The target is a co-chaperone DjlA N-terminal domain-containing protein from Myxococcota, possibly represented here by just one domain. Its site is an almost entirely helical surface, largely hydrophobic but with several polar and charged residues. Every effect on binding described here, like every structure, comes from computation rather than experiment.

Target sequence: MHEQDKAILQSLVSVAWADGAFEQREREMLEALIESFGASEEDAVEIRTYADKERTLEDIPLTELSADDRRLLIQHAVVLSWVDGVQHEKEIQFLERLREQLNIPEDEAKSLIEVANHRAKNLLKLLEEEAAKE

Starting nanobody, numbered sequentially rather than by an antibody scheme: QVQLVESGGGLVQPGGSLRLSCVDSRSVSPLIDRNWYRQAPGKERELVAALLLFGITNYADSVKGRFTISRDNAKNTVYLQMRDLKPEDTAVYYCNLEGYWLEDPPPWGQGTQVTVSS

Modelled complex:
Amino acid sequence: MHEQDKAILQSLVSVAWADGAFEQREREMLEALIESFGASEEDAVEIRTYADKERTLEDIPLTELSADDRRLLIQHAVVLSWVDGVQHEKEIQFLERLREQLNIPEDEAKSLIEVANHRAKNLLKLLEEEAAKE
Amino acid sequence: QVQLVESGGGLVQPGGSLRLSCVDSRSVSPLIDRNWYRQAPGKERELVAALLLFGITNYADSVKGRFTISRDNAKNTVYLQMRDLKPEDTAVYYCNLEGYWLEDPPPWGQGTQVTVSS
């Protein structure tokens, strides 16, 4: 796994902690992400260990993230905010704090979030279809 | 700029198999959806397979059970394994990235031709 990919995963872990708990659902999503990145066992252990501690926005390794990485991160933070099928007010407030932390202009972030909301709804629909087949 | 290069097409008999490859020149994040589309002569481009976040896959009804999308992150490559090919599968096959950027998606490449004929 590239160091940039590791920084992205660690940032997503920090986002997932934003609701004050890292529950079973978030852990399952993390394992799927680790697999999607093709992480070695060593890297997977590192990411899991990172996730075992409570994380905040200040834990995001900003110096490891390019401008494109930051835009990608906010889009995936939006996807994660829909994980239980509903986007709560606390996640919306967190996304605004994340935008500020990542130094993304408001108009650009609005566009990125709108696209990501559409993607998230489609993904939830497909997840429901896959569950129905099992 | 991100460039996607498709390969692995060819001429094959009905019932045959091919594996298509899509190489990503910039090593775009695995978080970005990977899709395969195809376009037969005189038809619109249609989605064939998608590899989405969390390993979720989505297939067109016409290819379910015959086609498998997968990836190899070490090679920055997405595959479409096609089995039990039929004349109806004859098309140019394209890969793309979806949801990666709002304003500047990678352009469609030249694709790779798959021809299923006796």

At the outset, the nanobody's CDR1 lays Pro30, Leu31 and Ile32 over the target's Phe37, Leu72 and His76, and its Asp33 forms a salt bridge with target Arg119. CDR2 covers a hydrophobic stretch that includes target Met29, Leu33, Val79, Leu123 and Leu126. Each candidate is made from, and compared with, the best design so far, the parent sequence.

The first candidate, Leu53Trp, ranks far worse. In CDR2, Leu53 nestles among the target's Leu33, His76, Val79 and Leu123, whereas with tryptophan the nanobody cannot be placed reliably. The indole is probably too large for that space.

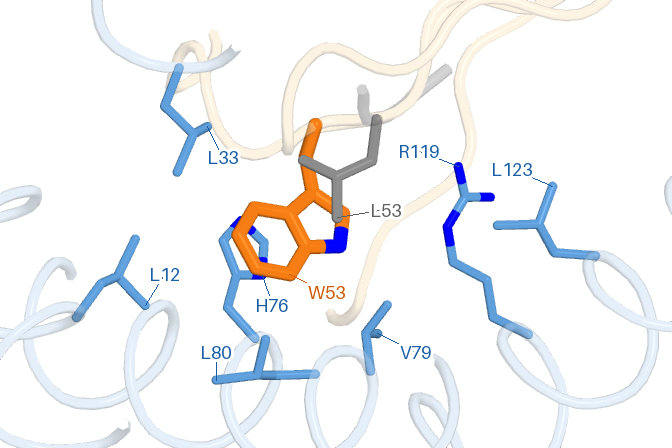
Leu53Trp, with the old side chain in gray, the new one in orange, and target residues including Leu33, His76, Val79 and Leu123 in blue. Only one of the repeated predictions is pictured each time, with dashes for its possible hydrogen bonds; the text follows the consensus of the predictions, so the two can differ.

Leu53Tyr scores below the parent sequence. The leucine's packing again gives way to an uncertain binding mode, which suggests that a long, rigid ring fits poorly here even when it carries a hydroxyl.

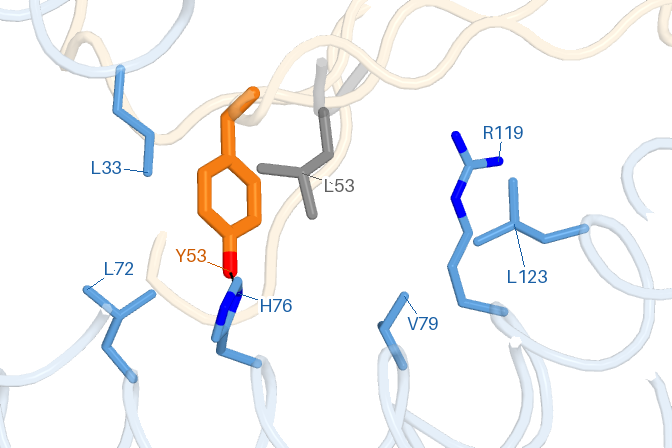
Leu53Tyr among target Leu33, His76, Val79 and Leu123.

Gly99Phe, in CDR3, is predicted to stabilize the complex and is carried forward. The glycine only grazes target Gln75, and the phenylalanine finds no lasting partner, although binder Ile56 gains packing against target Leu126. Direct contacts do not explain the improvement; replacing a flexible glycine may help set the loop's shape.

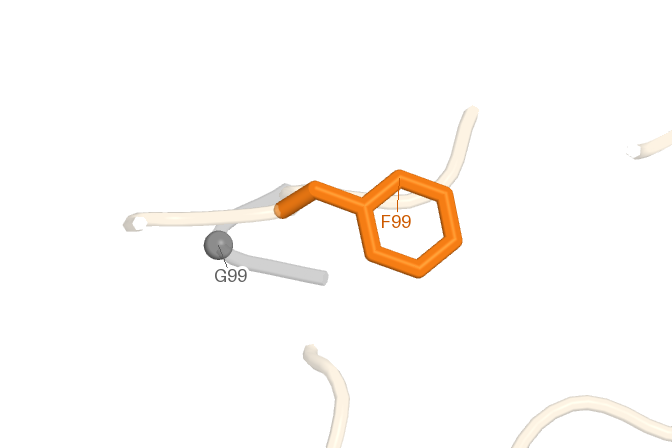
Gly99Phe, with the old binder laid onto the new pose and no target residue near enough to draw.

Leu53Thr ranks better and joins the parent sequence. Threonine gives up the leucine's contacts with target Val79 and Leu123, but still rests against His76 and now hydrogen-bonds to it. Binder Leu31 gains target Leu72 while losing its backbone hydrogen bond to Arg119, and binder Phe54 exchanges target Ala32 for His76. A compact side chain with a hydroxyl seems well matched to the histidine.

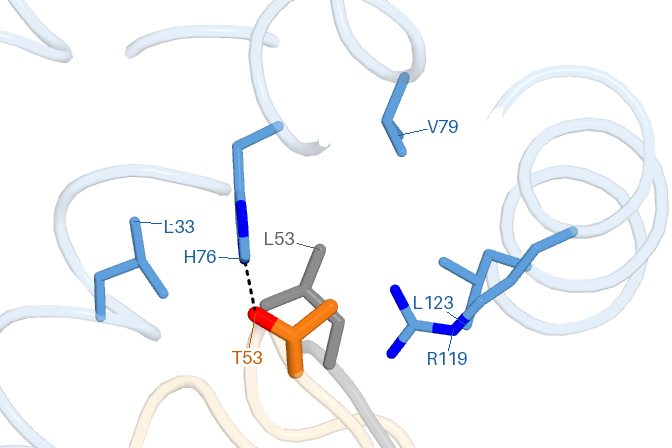
Leu53Thr beside target His76, Val79, Arg119 and Leu123.

Trp101Phe is predicted to be tolerated, scoring about level, and is not kept. Both rings at this CDR3 position lie against the target's Asp68, Arg71, Leu72 and Leu112, so the larger indole apparently adds little.

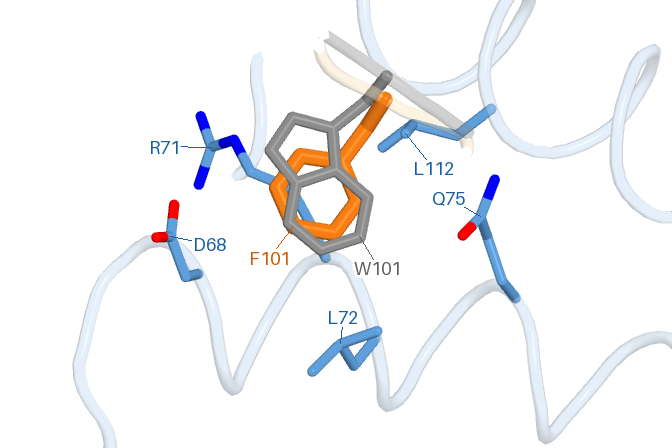
Trp101Phe with target Asp68, Arg71, Leu72 and Leu112.

With Trp101Tyr the ranking is again essentially unchanged, and tryptophan stays. Tyrosine touches the same target residues, and its hydroxyl brings no evident benefit.

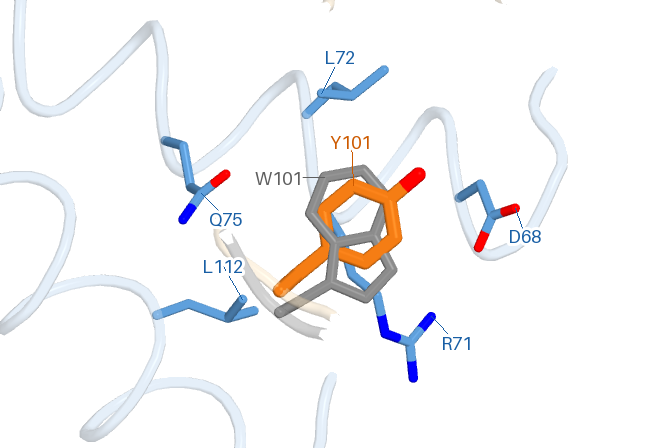
Trp101Tyr with target Asp68, Arg71, Leu72 and Leu112.

Asp33Gln/Leu52Trp/Thr53Asn/Ile56Met is predicted to be severely damaging. In the parent sequence these positions supply the salt bridge to target Arg119, the hydrogen bond to His76 and packing along Leu123, Leu126 and Leu127. The candidate yields no trustworthy arrangement. Lost charge and added bulk are plausible causes, but no single edit can be blamed.

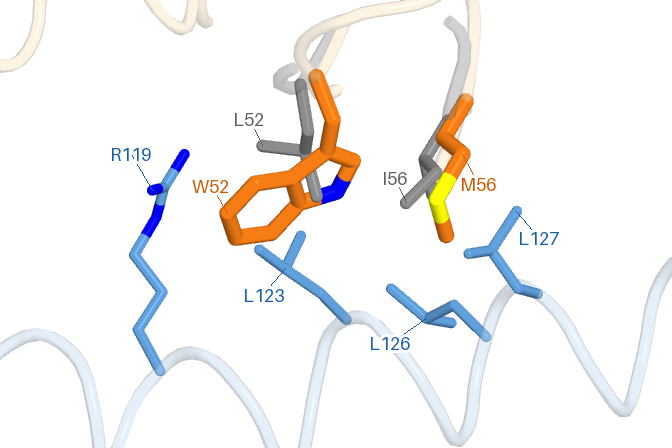
Ile56Met and Leu52Trp, laid onto the earlier design's pose, near target Arg119, Leu123, Leu126 and Leu127.

Gly55Asn/Trp101Asp/Glu103Asp/Asp104Val is predicted to bind better and becomes the parent sequence. Where Gly55 in CDR2 merely brushes the target, asparagine leans on its Ala32 and hydrogen-bonds to its Glu35. In CDR3, Asp101 trades most of the tryptophan's packing for a salt bridge with target Arg71, retaining contact with Leu112. Asp103 pairs with the same arginine, which the glutamate does not, though it also comes near the like charge of target Glu108. Position 104 has no consistent contact either way.

Elsewhere, backbone hydrogen bonds now link binder Leu31 to target Arg119 and binder Phe99 to target Gln75, and binder Thr53 reaches target Leu123. Charge pairing with Arg71 is an attractive explanation, but the gain belongs to the edits as a group.

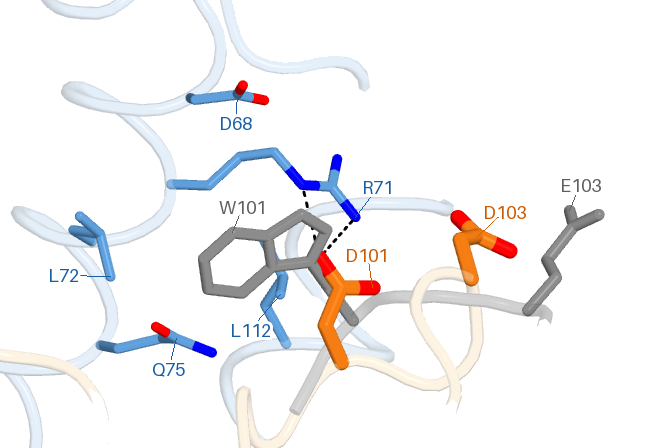
Trp101Asp and Glu103Asp near target Asp68, Arg71, Gln75 and Leu112.

Tyr100Arg is predicted to destabilize the complex. This CDR3 tyrosine lies against target Val115 and Arg119, with its backbone hydrogen-bonded to Gln75. Arginine keeps only the Arg119 contact, bringing two positive charges together in a way that is likely unfavorable.

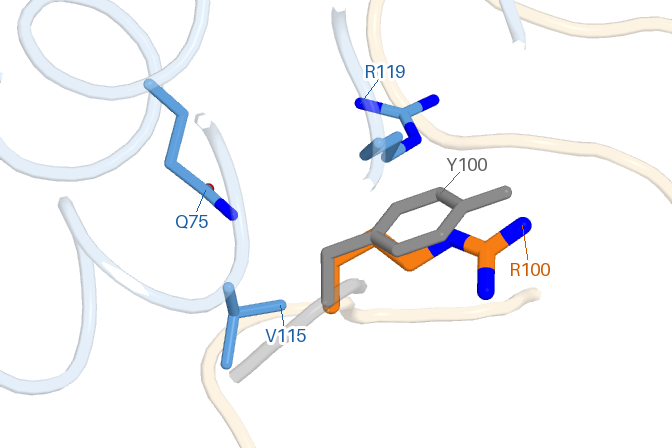
Tyr100Arg beside target Gln75, Val115 and Arg119.

Asp33Glu scores far below the parent sequence. The salt bridge to target Arg119 survives, but binder Leu31 loses its hold on target Leu33 and Arg119, and binder Tyr100 loses its backbone bond to target Gln75. The extra methylene may preserve the ion pair only by displacing the surrounding loops.

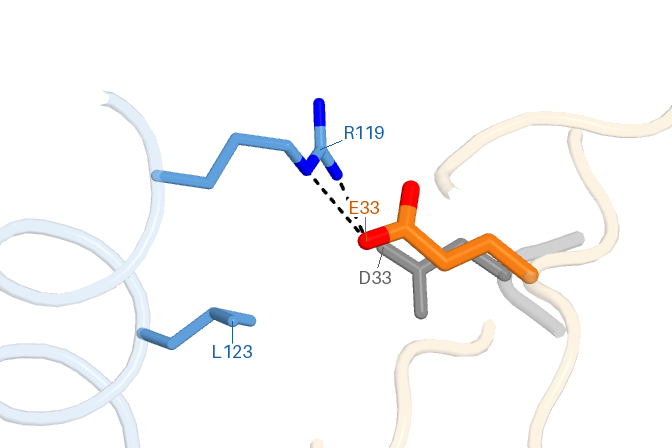
Asp33Glu with target Arg119 and Leu123.

For Leu31Phe, predicted binding is much worse. The ring keeps the leucine's packing against target Leu33, Phe37, Leu72 and His76, and even extends to Ile8 and Leu12. However, the backbone bond to target Arg119 disappears, as do the hydrogen bonds from binder Asn55 and Phe99. The added hydrophobic contact seems to come at the expense of the overall fit.

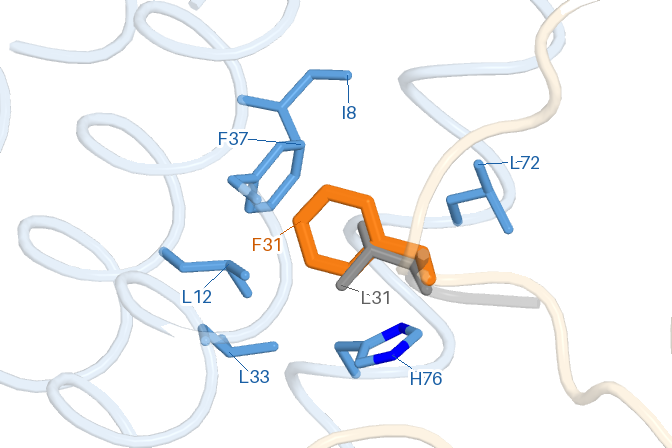
Leu31Phe among target Ile8, Leu12, Leu33, Phe37, Leu72 and His76.

Thr53His/Phe54Gln/Tyr100Val/Asp101Glu ranks far worse. It replaces the threonine bonded to target His76, the ring covering Met29, Leu33 and Val79, and the ring over Val115, while lengthening a partner of Arg71. No dependable pose emerges, so the cost of each edit is unknown.

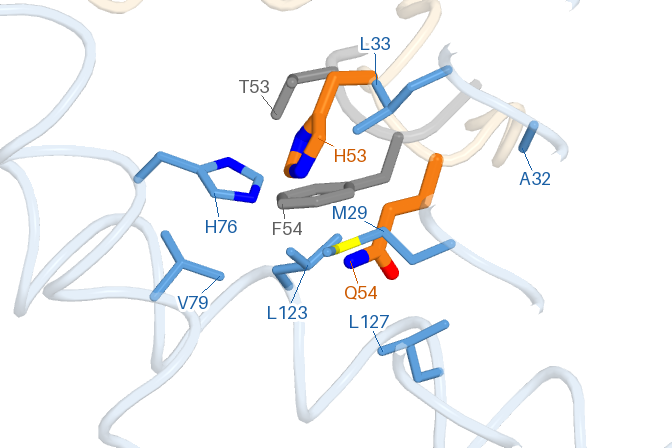
Thr53His and Phe54Gln near target Met29, Leu33, His76, Val79 and Leu123.

Asp33Ser/Thr53Ser/Phe54Ser/Tyr100Leu is predicted to destabilize the complex greatly. The nanobody sits differently, without the salt bridge from position 33 to target Arg119. Ser33 just skims target Leu126, Ser53 and Ser54 move to target Ala32 and Glu31, and Leu100 takes over the patch previously held by binder Leu31. Trimming several anchors at once probably removes what specifies the original orientation.

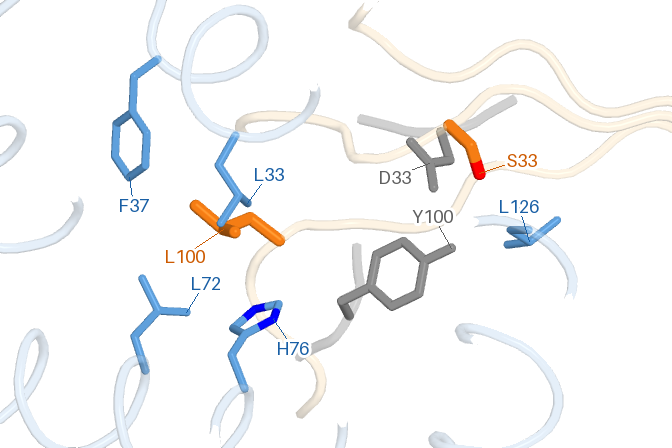
Tyr100Leu and Asp33Ser, with the old binder laid onto the new pose, near target Leu33, Phe37, Leu72, His76 and Leu126.

Asn55Phe is predicted to be strongly damaging. The asparagine engages target Ala32 and Glu35, while the phenylalanine candidate has no well-defined placement. A bulky nonpolar ring cannot donate a hydrogen bond to the glutamate and may crowd that helix.

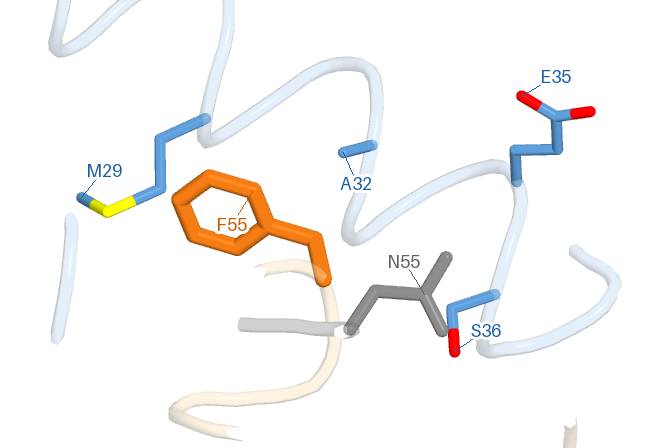
Asn55Phe beside target Met29, Ala32, Glu35 and Ser36.

Tyr100Val, now on its own, ranks worse. Valine touches target Gln75 but loses the backbone bond to it, along with the tyrosine's packing against Val115 and Arg119. Taken with the arginine result, this suggests that the position benefits from an uncharged side chain with a ring's reach.

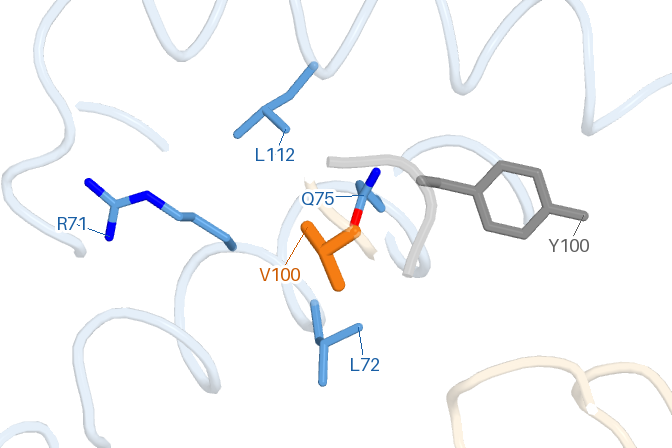
Tyr100Val, with the old binder laid onto the new pose, near target Arg71, Leu72, Gln75 and Leu112.

Leu52Val is predicted to bind far worse. Either side chain contacts target Leu123, but with valine the neighboring Thr53 no longer does, and binder Leu31 loses target Leu33 and its backbone bond to Arg119. The shorter, beta-branched residue may shift how CDR2 and CDR1 sit.

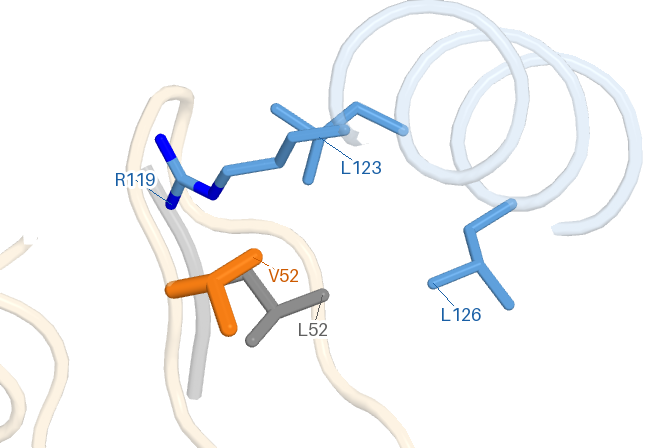
Leu52Val with target Arg119, Leu123 and Leu126.

Asn58Tyr scores far below the parent sequence. This CDR2 asparagine rests on target Leu126, whereas tyrosine makes no persistent contact. Binder Tyr100 gains a hydrogen bond to target Arg119, but binder Leu31 loses its own, Thr53 leaves target Leu123, and framework Asn73 releases the backbone of target Phe37. The disturbance appears to spread well beyond the edit.

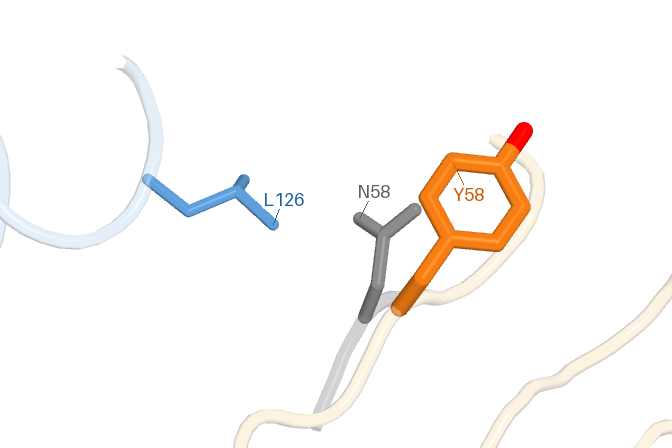
Asn58Tyr near target Leu126.

The best design overall carries Leu53Thr/Gly55Asn/Gly99Phe/Trp101Asp/Glu103Asp/Asp104Val. It ranks far better than the starting nanobody, and its interface is predicted with confidence.

Final sequence: QVQLVESGGGLVQPGGSLRLSCVDSRSVSPLIDRNWYRQAPGKERELVAALLTFNITNYADSVKGRFTISRDNAKNTVYLQMRDLKPEDTAVYYCNLEFYDLDVPPPWGQGTQVTVSS

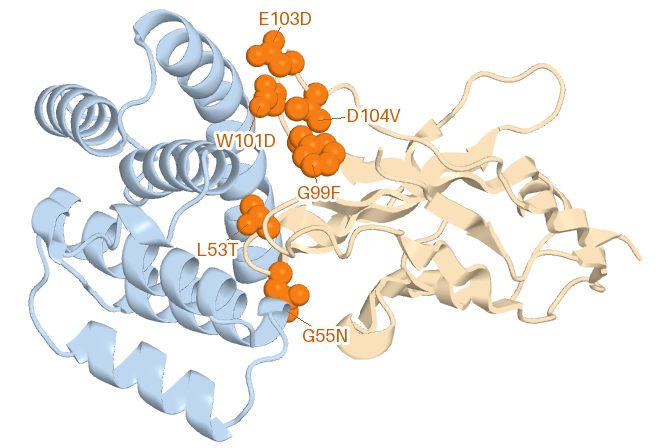
The whole final complex, with the target in pale blue, the binder in pale orange and side chains that differ from the start as orange spheres.

The predictions favor a binder that covers this target's hydrophobic surface with closely fitted side chains and gives its polar residues partners. In CDR1, that means leucine at 31 against target Leu33, Phe37, Leu72 and His76, and aspartate rather than glutamate at 33 for target Arg119. In CDR2, Leu52, Ile56 and Asn58 line the target helix bearing Leu123 and Leu126, while Phe54 covers target Met29, Leu33 and Val79. Small polar residues, Thr53 and Asn55, bond to target His76 and Glu35. In CDR3, the predictions favor phenylalanine at 99, tyrosine at 100 and, as part of a combined change, aspartates at 101 and 103 facing target Arg71.

They disfavor aromatic rings at binder positions 31, 53, 55 and 58, valine at 52 or 100, a positive charge beside target Arg119, and replacing several anchors at once. Even conservative edits can be costly here, so a side chain should be judged by what happens to the surrounding contacts as well as its own.